Editing a nanobody against a yeast lipid transfer protein

The target is the phosphatidylglycerol/phosphatidylinositol transfer protein of Kluyveromyces lactis.

Target sequence: NKPIPGDSPLLQCDVDQSQSLDVTQVNLVPNPPQRGENLTIAAAGVLQTTIEEGAYIDIEVRLGYIKLISQTYDLCEQLEENDIDGLKCPIEEGVYELNKIVEIPSEVPPGKYSVIARAYNVDDEQITCLTGEVIFPAY

Starting nanobody, numbered sequentially along the chain: QLQLVESGGGLVQAGGSMRLSCAASGSNPNDFIGWHRQAPGKQRELVAAIKGDEPLYDDSVKGRFTISRDNTKNTVYLQMNSLKVEDTAVYYCARFVFRGLSFDFYWGQGTQVTVSS

Co-folded model of the target and the binder:
Amino acid sequence: NKPIPGDSPLLQCDVDQSQSLDVTQVNLVPNPPQRGENLTIAAAGVLQTTIEEGAYIDIEVRLGYIKLISQTYDLCEQLEENDIDGLKCPIEEGVYELNKIVEIPSEVPPGKYSVIARAYNVDDEQITCLTGEVIFPAY
Amino acid sequence: QLQLVESGGGLVQAGGSMRLSCAASGSNPNDFIGWHRQAPGKQRELVAAIKGDEPLYDDSVKGRFTISRDNTKNTVYLQMNSLKVEDTAVYYCARFVFRGLSFDFYWGQGTQVTVSS
């Protein structure tokens, strides 16, 4: 895995694979994320191939050894549902900067959370692989 | 629609036992369902959770509490043994849902557990 530039726990995974999105910076404010507070995610990247309808993302989230989520989602539907800076497929190649604010619930259970996200285009070519860990301490 | 209904709370003497039930209508066997508690003047805290057959416990209750699931009844149980006065709280059943970029809790109404000395 390769660290992504910026202030975040994110790493690029599958680094021996060709990936059409080069994530050039991610900053989290605050880092580490805090229960009951807004988390600002500022990200930048360079997309080298148009992302088409039919693109998908495989997400696994764990708390310790317990899988909380292990599921494939339609990527374009997720971008639309979460209103990520108005992005709609097809997403043309180019330079992108994104900002998203999410709320971290105050009730998040303590423990070590890990995520692996693998995005693929409609032709099964990999868009990106991202992984990271966050620890929420005891209340 | 998903509904979470707790039952089984009440008054118990220290050292005693009690079993809480959470009827989780509309859930599936692999949902991540847990018990949280809130003592007066304190933040709500996780006590135990289960996904499928895999349990998770807060350290303060390990060895005393056991979480289990009956898939035929869509019900999650919390068996509480060796109860202490500090276990007194409202106990809430919760379902953890990951929706897009958010992680939401769906809460029951709570059941009071009072442990007297």
């Amino acid at each position: 895995n390769k660290p992504i530039p910026g202030d975040s726990p994110l790493l690029q995974c599958d680094v021996d694979q060709s990936q059409s999105l080069d994530v050039t910076q991610v900053n989290l404010v605050p880092n580490p994320p805090q229960r009951g507070e807004n988390l600002t995610i500022a990200a930048a990247g360079v997309l080298q191939t148009t992302i088409e309808e039919g693109a998908y993302i495989d997400i696994e989230v764990r708390l310790g050894y317990i899988k909380l989520i292990s599921q494939t989602y339609d990527l374009c539907e997720q971008l639309e549902e979460n209103d990520i800076d108005g992005l709609k497929c097809p997403i043309e190649e180019g330079v992108y900067e994104l900002n998203k604010i999410v709320e971290i619930p105050s009730e998040v259970p303590p423990g070590k959370y890990s995520v692996i996200a693998r995005a693929y285009n409609v032709d099964d070519e990999q868009i990106t692989c991202l992984t990271g860990e966050v620890i929420f301490p005891a209340y | 629609q998903l509904q979470l209904v707790e039952s089984g709370g009440g008054l118990v003497q220290a050292g005693g036992s009690m079993r809480l039930s959470c009827a989780a209508s509309g859930s599936n066997p692999n949902d991540f369902i847990g018990w949280h508690r809130q003592a007066p003047g304190k933040q709500r805290e996780l006590v135990a959770a289960i996904k499928g057959d895999e349990p998770l416990y807060d350290d303060s209750v390990k060895g005393r509490f056991t979480i289990s699931r009956d898939n035929t009844k869509n019900t999650v149980y919390l068996q509480m043994n060796s109860l202490k006065v500090e276990d007194t709280a409202v106990y809430y059943c919760a379902r953890f849902v990951f929706r897009g970029l958010s992680f939401d809790f769906y809460w029951g109404q709570g059941t009071q557990v009072t442990v007297s000395s």

Every structure and binding outcome here comes from prediction, and nothing has been measured.

The first design makes K51→V in the nanobody's CDR2 and F105→Y in CDR3, and predicted binding is reduced. Neither version can be placed reliably on the target, so contacts cannot explain this. The start remains the running best.

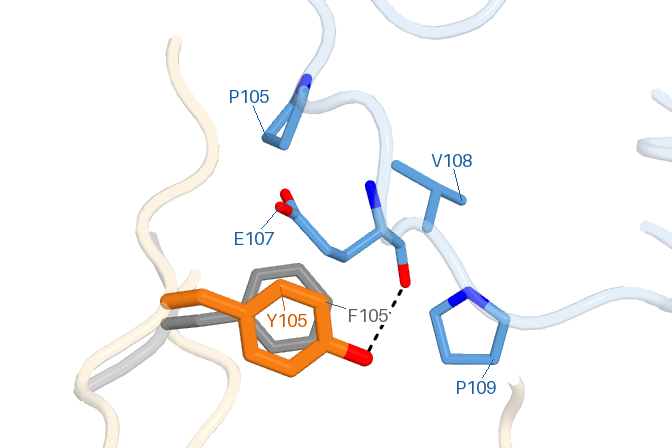
F105→Y near target P105 and E107 to P109, with the old side chain gray, the new one orange and target residues blue. Only one of the repeated predictions is pictured each time, with dashes for its possible hydrogen bonds; the description keeps to bonds found in a majority of the models.

F96→M, L101→P and S102→N, all in CDR3, have a strongly positive predicted effect. A defined complex appears: P101 rests against target V102, N102 hydrogen-bonds to the backbone of target E103, and M96 grazes target P109. Proline may stiffen the loop in a shape that fits this strand, though the edits cannot be credited separately. All three carry forward.

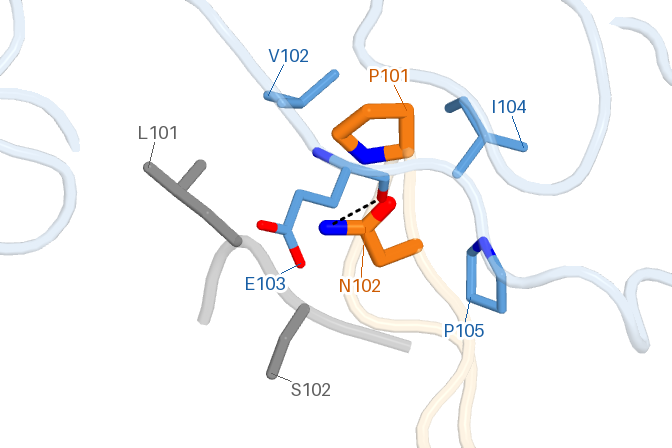
L101→P and S102→N beside target V102 to P105, with the old binder overlaid on the new pose.

With E54→D and P55→T in CDR2, predicted binding is reduced. D54 sits closer against target Y65 and I66 than glutamate did, and T55 only brushes them. Meanwhile binder F32, L46 and L56 lose contact with target I66, P110 and L63, respectively, which may outweigh the local gain. Neither edit is kept.

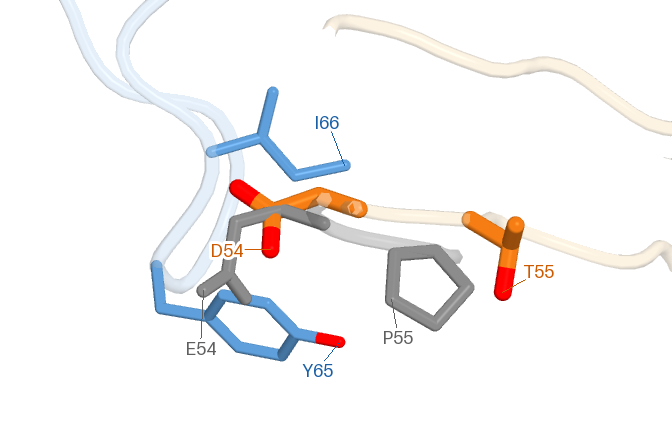
E54→D and P55→T next to target Y65 and I66.

K51→F with R99→E in CDR3 greatly reduces predicted binding, leaving no dependable pose. In the running best, K51 lies along target I66, K67 and L68 and hydrogen-bonds to the K67 backbone, which a phenyl ring cannot do. R99 has no stable contact, making the lysine the likelier loss, although the charge reversal could also matter.

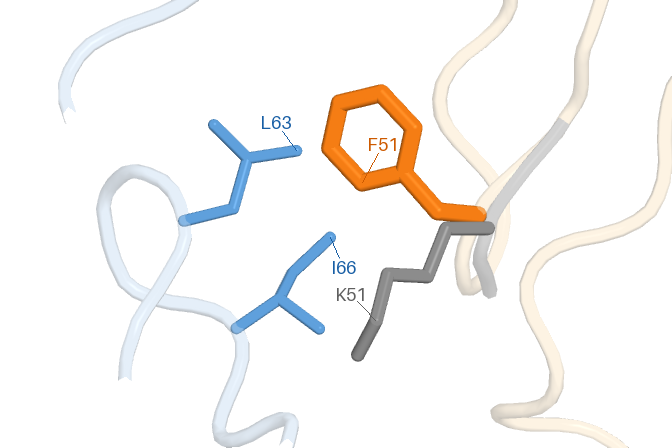
K51→F near target L63 and I66, with the old binder overlaid on the new pose.

The predicted effect of K51→Y, L56→Y and F103→L is strongly negative, and the placement becomes uncertain. Besides removing the lysine, this design disturbs two hydrophobic contacts: CDR2's L56 with target L63, and CDR3's F103 with target L68, P109 and Y113. Any of these could be responsible.

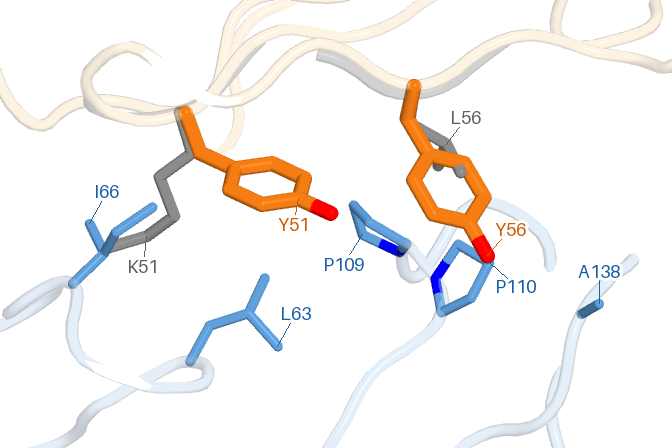
K51→Y and L56→Y with target L63, I66, P109, P110 and A138, the old binder overlaid on the new pose.

P101→F with F103→L leaves predicted binding essentially unchanged. The large F101 reaches beyond target V102 to I41, N82 and I84, while L103 trades the old ring's partners for target V108. Binder K51 and N102 lose their hydrogen bonds, and F98 leaves target V61. Gains and losses plausibly cancel, and the running best stands.

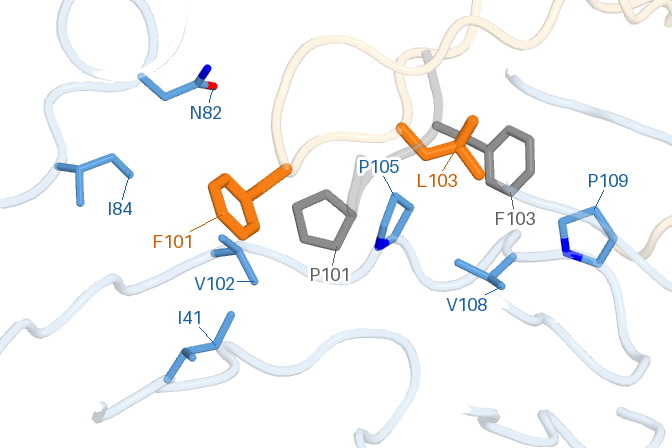
P101→F and F103→L among target I41, N82, I84, V102 and V108.

Pairing F32→V in CDR1 with L56→Y sharply reduces predicted binding, and no clear complex forms. F32 had covered target I66 and L68. Valine may be too short for that job, or tyrosine too bulky beside target L63.

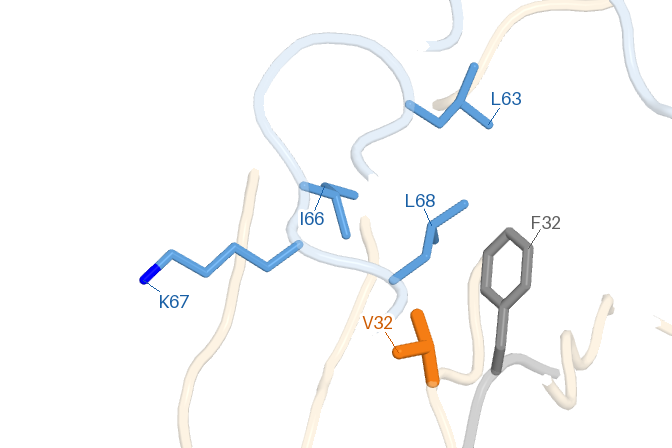
F32→V facing target L63 and I66 to L68.

E54→G with F103→I has a strongly negative predicted effect, with no trustworthy pose. E54 had only skimmed target Y65 and I66, whereas F103 lay against target L68, P109 and Y113. Glycine could loosen CDR2, and isoleucine offers less surface than the ring, but this design alone cannot separate the two.

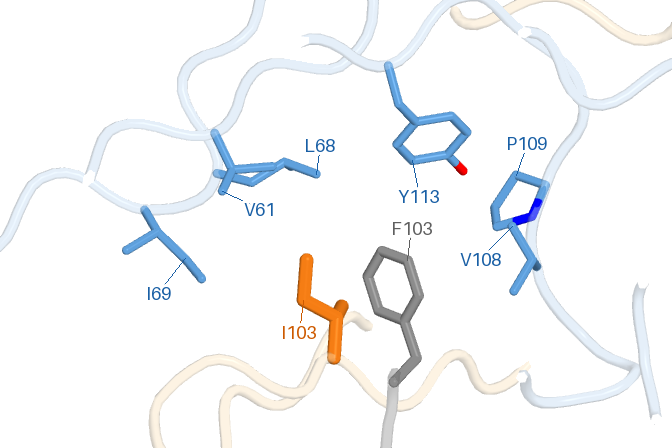
F103→I near target L68, V108, P109 and Y113.

Predicted binding is greatly reduced by K51→Q, P101→W and F103→R, and the nanobody no longer settles in place. The edits replace the hydrogen-bonding lysine, put a bulky ring where proline met target V102, and bring a charge to a hydrophobic patch. Each is a plausible cost.

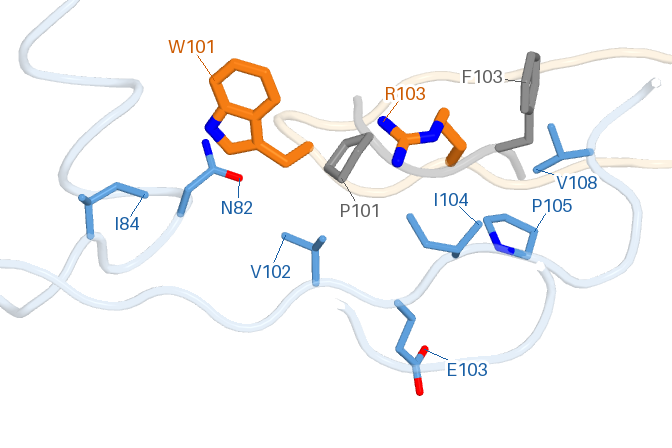
P101→W and F103→R around target N82, I84, V102 to P105 and V108.

For K51→E and P101→D, the predicted effect is strongly negative too, and the pose is unresolved. Glutamate cannot donate a side-chain hydrogen bond to the target K67 backbone, and aspartate is probably a poor partner for the target's nonpolar V102.

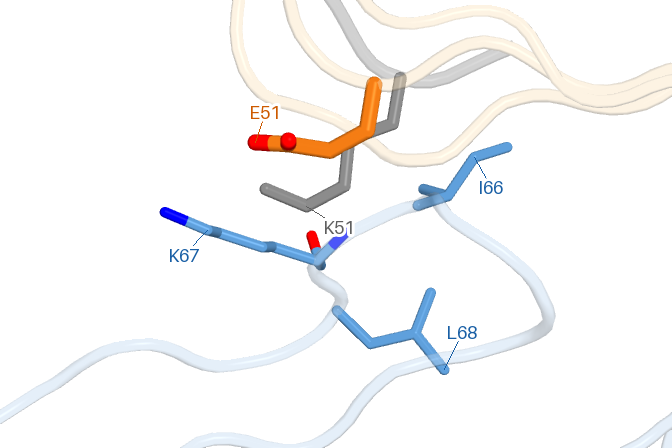
K51→E beside target I66, K67 and L68.

F32→V with F98→V in CDR3 leaves predicted binding much reduced, without a credible complex. Between them, the two rings had covered target V61, I66, L68 and I69. Valine is also hydrophobic, so the result suggests that reach and shape matter on this strand surface.

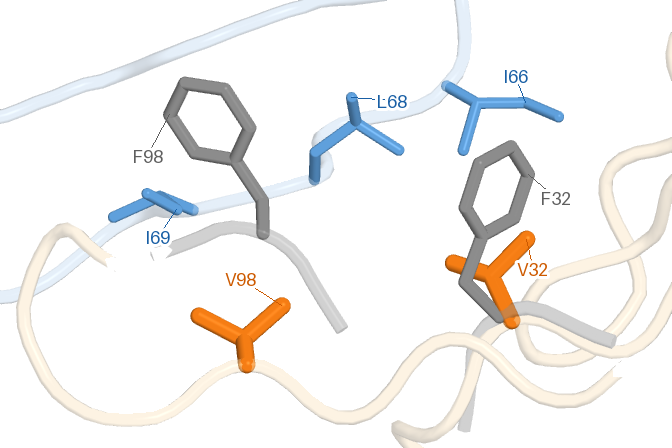
F32→V and F98→V near target I66, L68 and I69, with the old binder overlaid on the new pose.

With F32→L and E54→M, predicted binding is about the same. L32 keeps target I66 but gives up L68, and M54 leans on target Y65. CDR3 gains contacts with target I104 and P105, while framework L46 loses its hold on target P109 and Y139, and K51 stops packing against target K67. Leucine seems tolerable in this pairing, but neither edit is adopted.

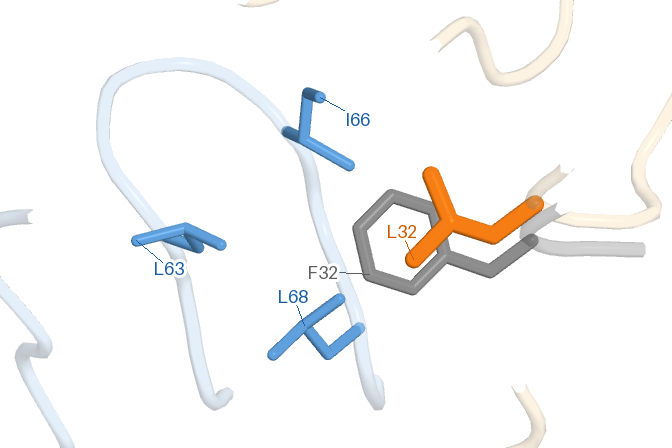
F32→L alongside target L63, I66 and L68.

P55→L and F105→R give a large negative predicted effect and no reliable pose. P55 had hardly met target I66, but may shape CDR2. F105 had rested on target P105 and E107, and arginine, despite that nearby acid, may not replace the fit of a ring against proline.

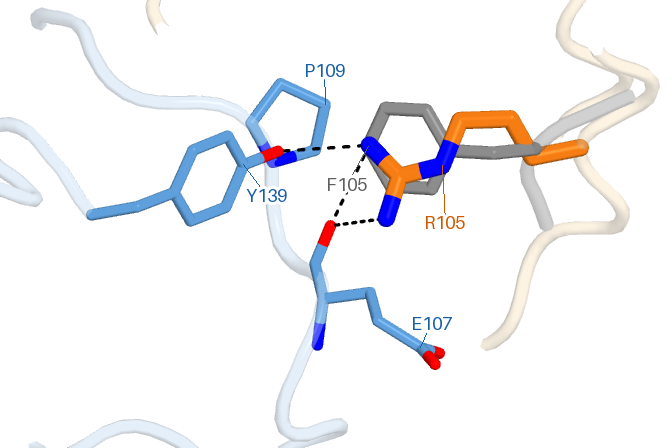
F105→R near target E107, P109 and Y139, with the old binder overlaid on the new pose.

Combining E54→D with F103→I greatly improves predicted binding. I103 moves to target P105, and M96 now sits against target L68 and P109, the ring's former partners. D54 touches target Y65 and I66 only lightly, but the binder's P55 backbone gains a hydrogen bond to Y65. The N102 hydrogen bond and L46's contact with target P110 are lost.

This design differs from the earlier E54→G and F103→I pair only at position 54, so aspartate is far preferable to glycine here, perhaps because it keeps CDR2 organized. Both edits carry forward.

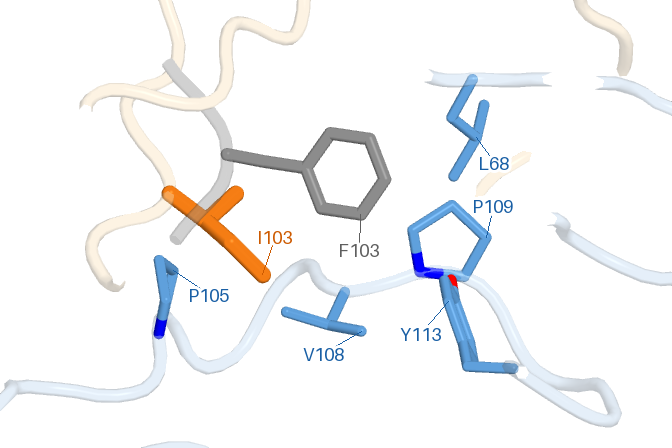
F103→I amid target L68, P105, V108, P109 and Y113.

V97→Y and D104→G in CDR3 have a positive predicted effect. Neither position makes lasting target contact before or after, but neighboring I103 now also reaches target V108. An indirect adjustment of the loop is a reasonable guess, and both edits join the running best.

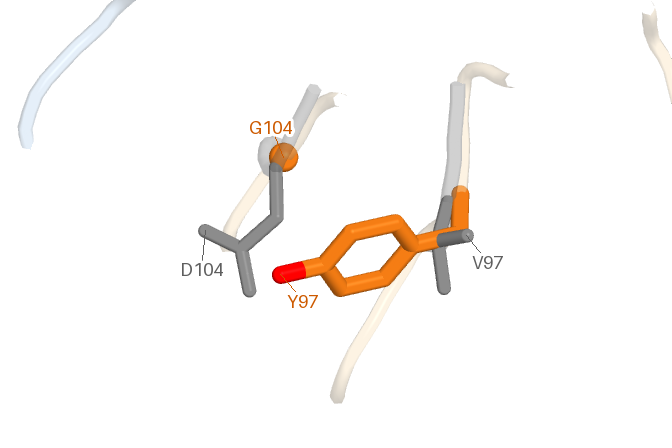
V97→Y and D104→G, with no target residue near enough to show.

F98→W, G100→K and P101→F greatly reduce predicted binding. Locally the fit looks good: W98 retains target L68 and I69, the backbones of K100 and F101 hydrogen-bond to target N82, and F101 adds target I84 and K100 to proline's contacts. However, binder H36 and K51 lose hydrogen bonds to the target backbone at E107 and K67, and binder R44 leaves E107. The bulkier loop may pull the nanobody off these anchors, and the edits are dropped.

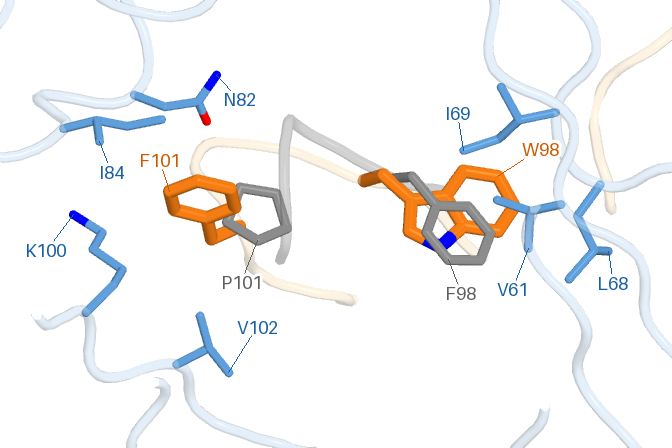
F98→W and P101→F near target L68, I69, N82, I84, K100 and V102.

The best design overall carries E54→D, F96→M, V97→Y, L101→P, S102→N, F103→I and D104→G. Its interface is confidently modelled, and predicted binding is greatly improved over the start.

Final sequence: QLQLVESGGGLVQAGGSMRLSCAASGSNPNDFIGWHRQAPGKQRELVAAIKGDDPLYDDSVKGRFTISRDNTKNTVYLQMNSLKVEDTAVYYCARMYFRGPNIGFYWGQGTQVTVSS

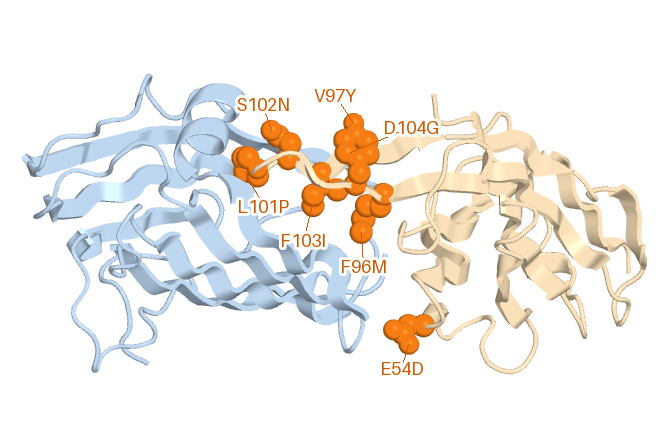
The final complex, with the target pale blue, the binder pale orange and side chains changed from the start as orange spheres.

The predictions favor a binder that covers two largely hydrophobic stretches of this target. Along target L63 to I69, that means aromatic F32 and F98, aliphatic L56, and K51 to bond with the backbone, supported by D54 and P55 in CDR2. Along target V102 to P109, it means compact P101, medium-sized hydrophobic M96 and I103, and aromatic F105. Framework H36, R44 and W107 meet target E107, while E45 and L46 meet target Y139.

The predictions disfavor designs that replace binder K51, shrink F32 or F98 to valine, put glycine at 54, or place charges at 101, 103 or 105, although most of this evidence comes from combined edits. Extra bulk in CDR3 brings no predicted benefit when the hydrogen bond to target K67 is lost along with it.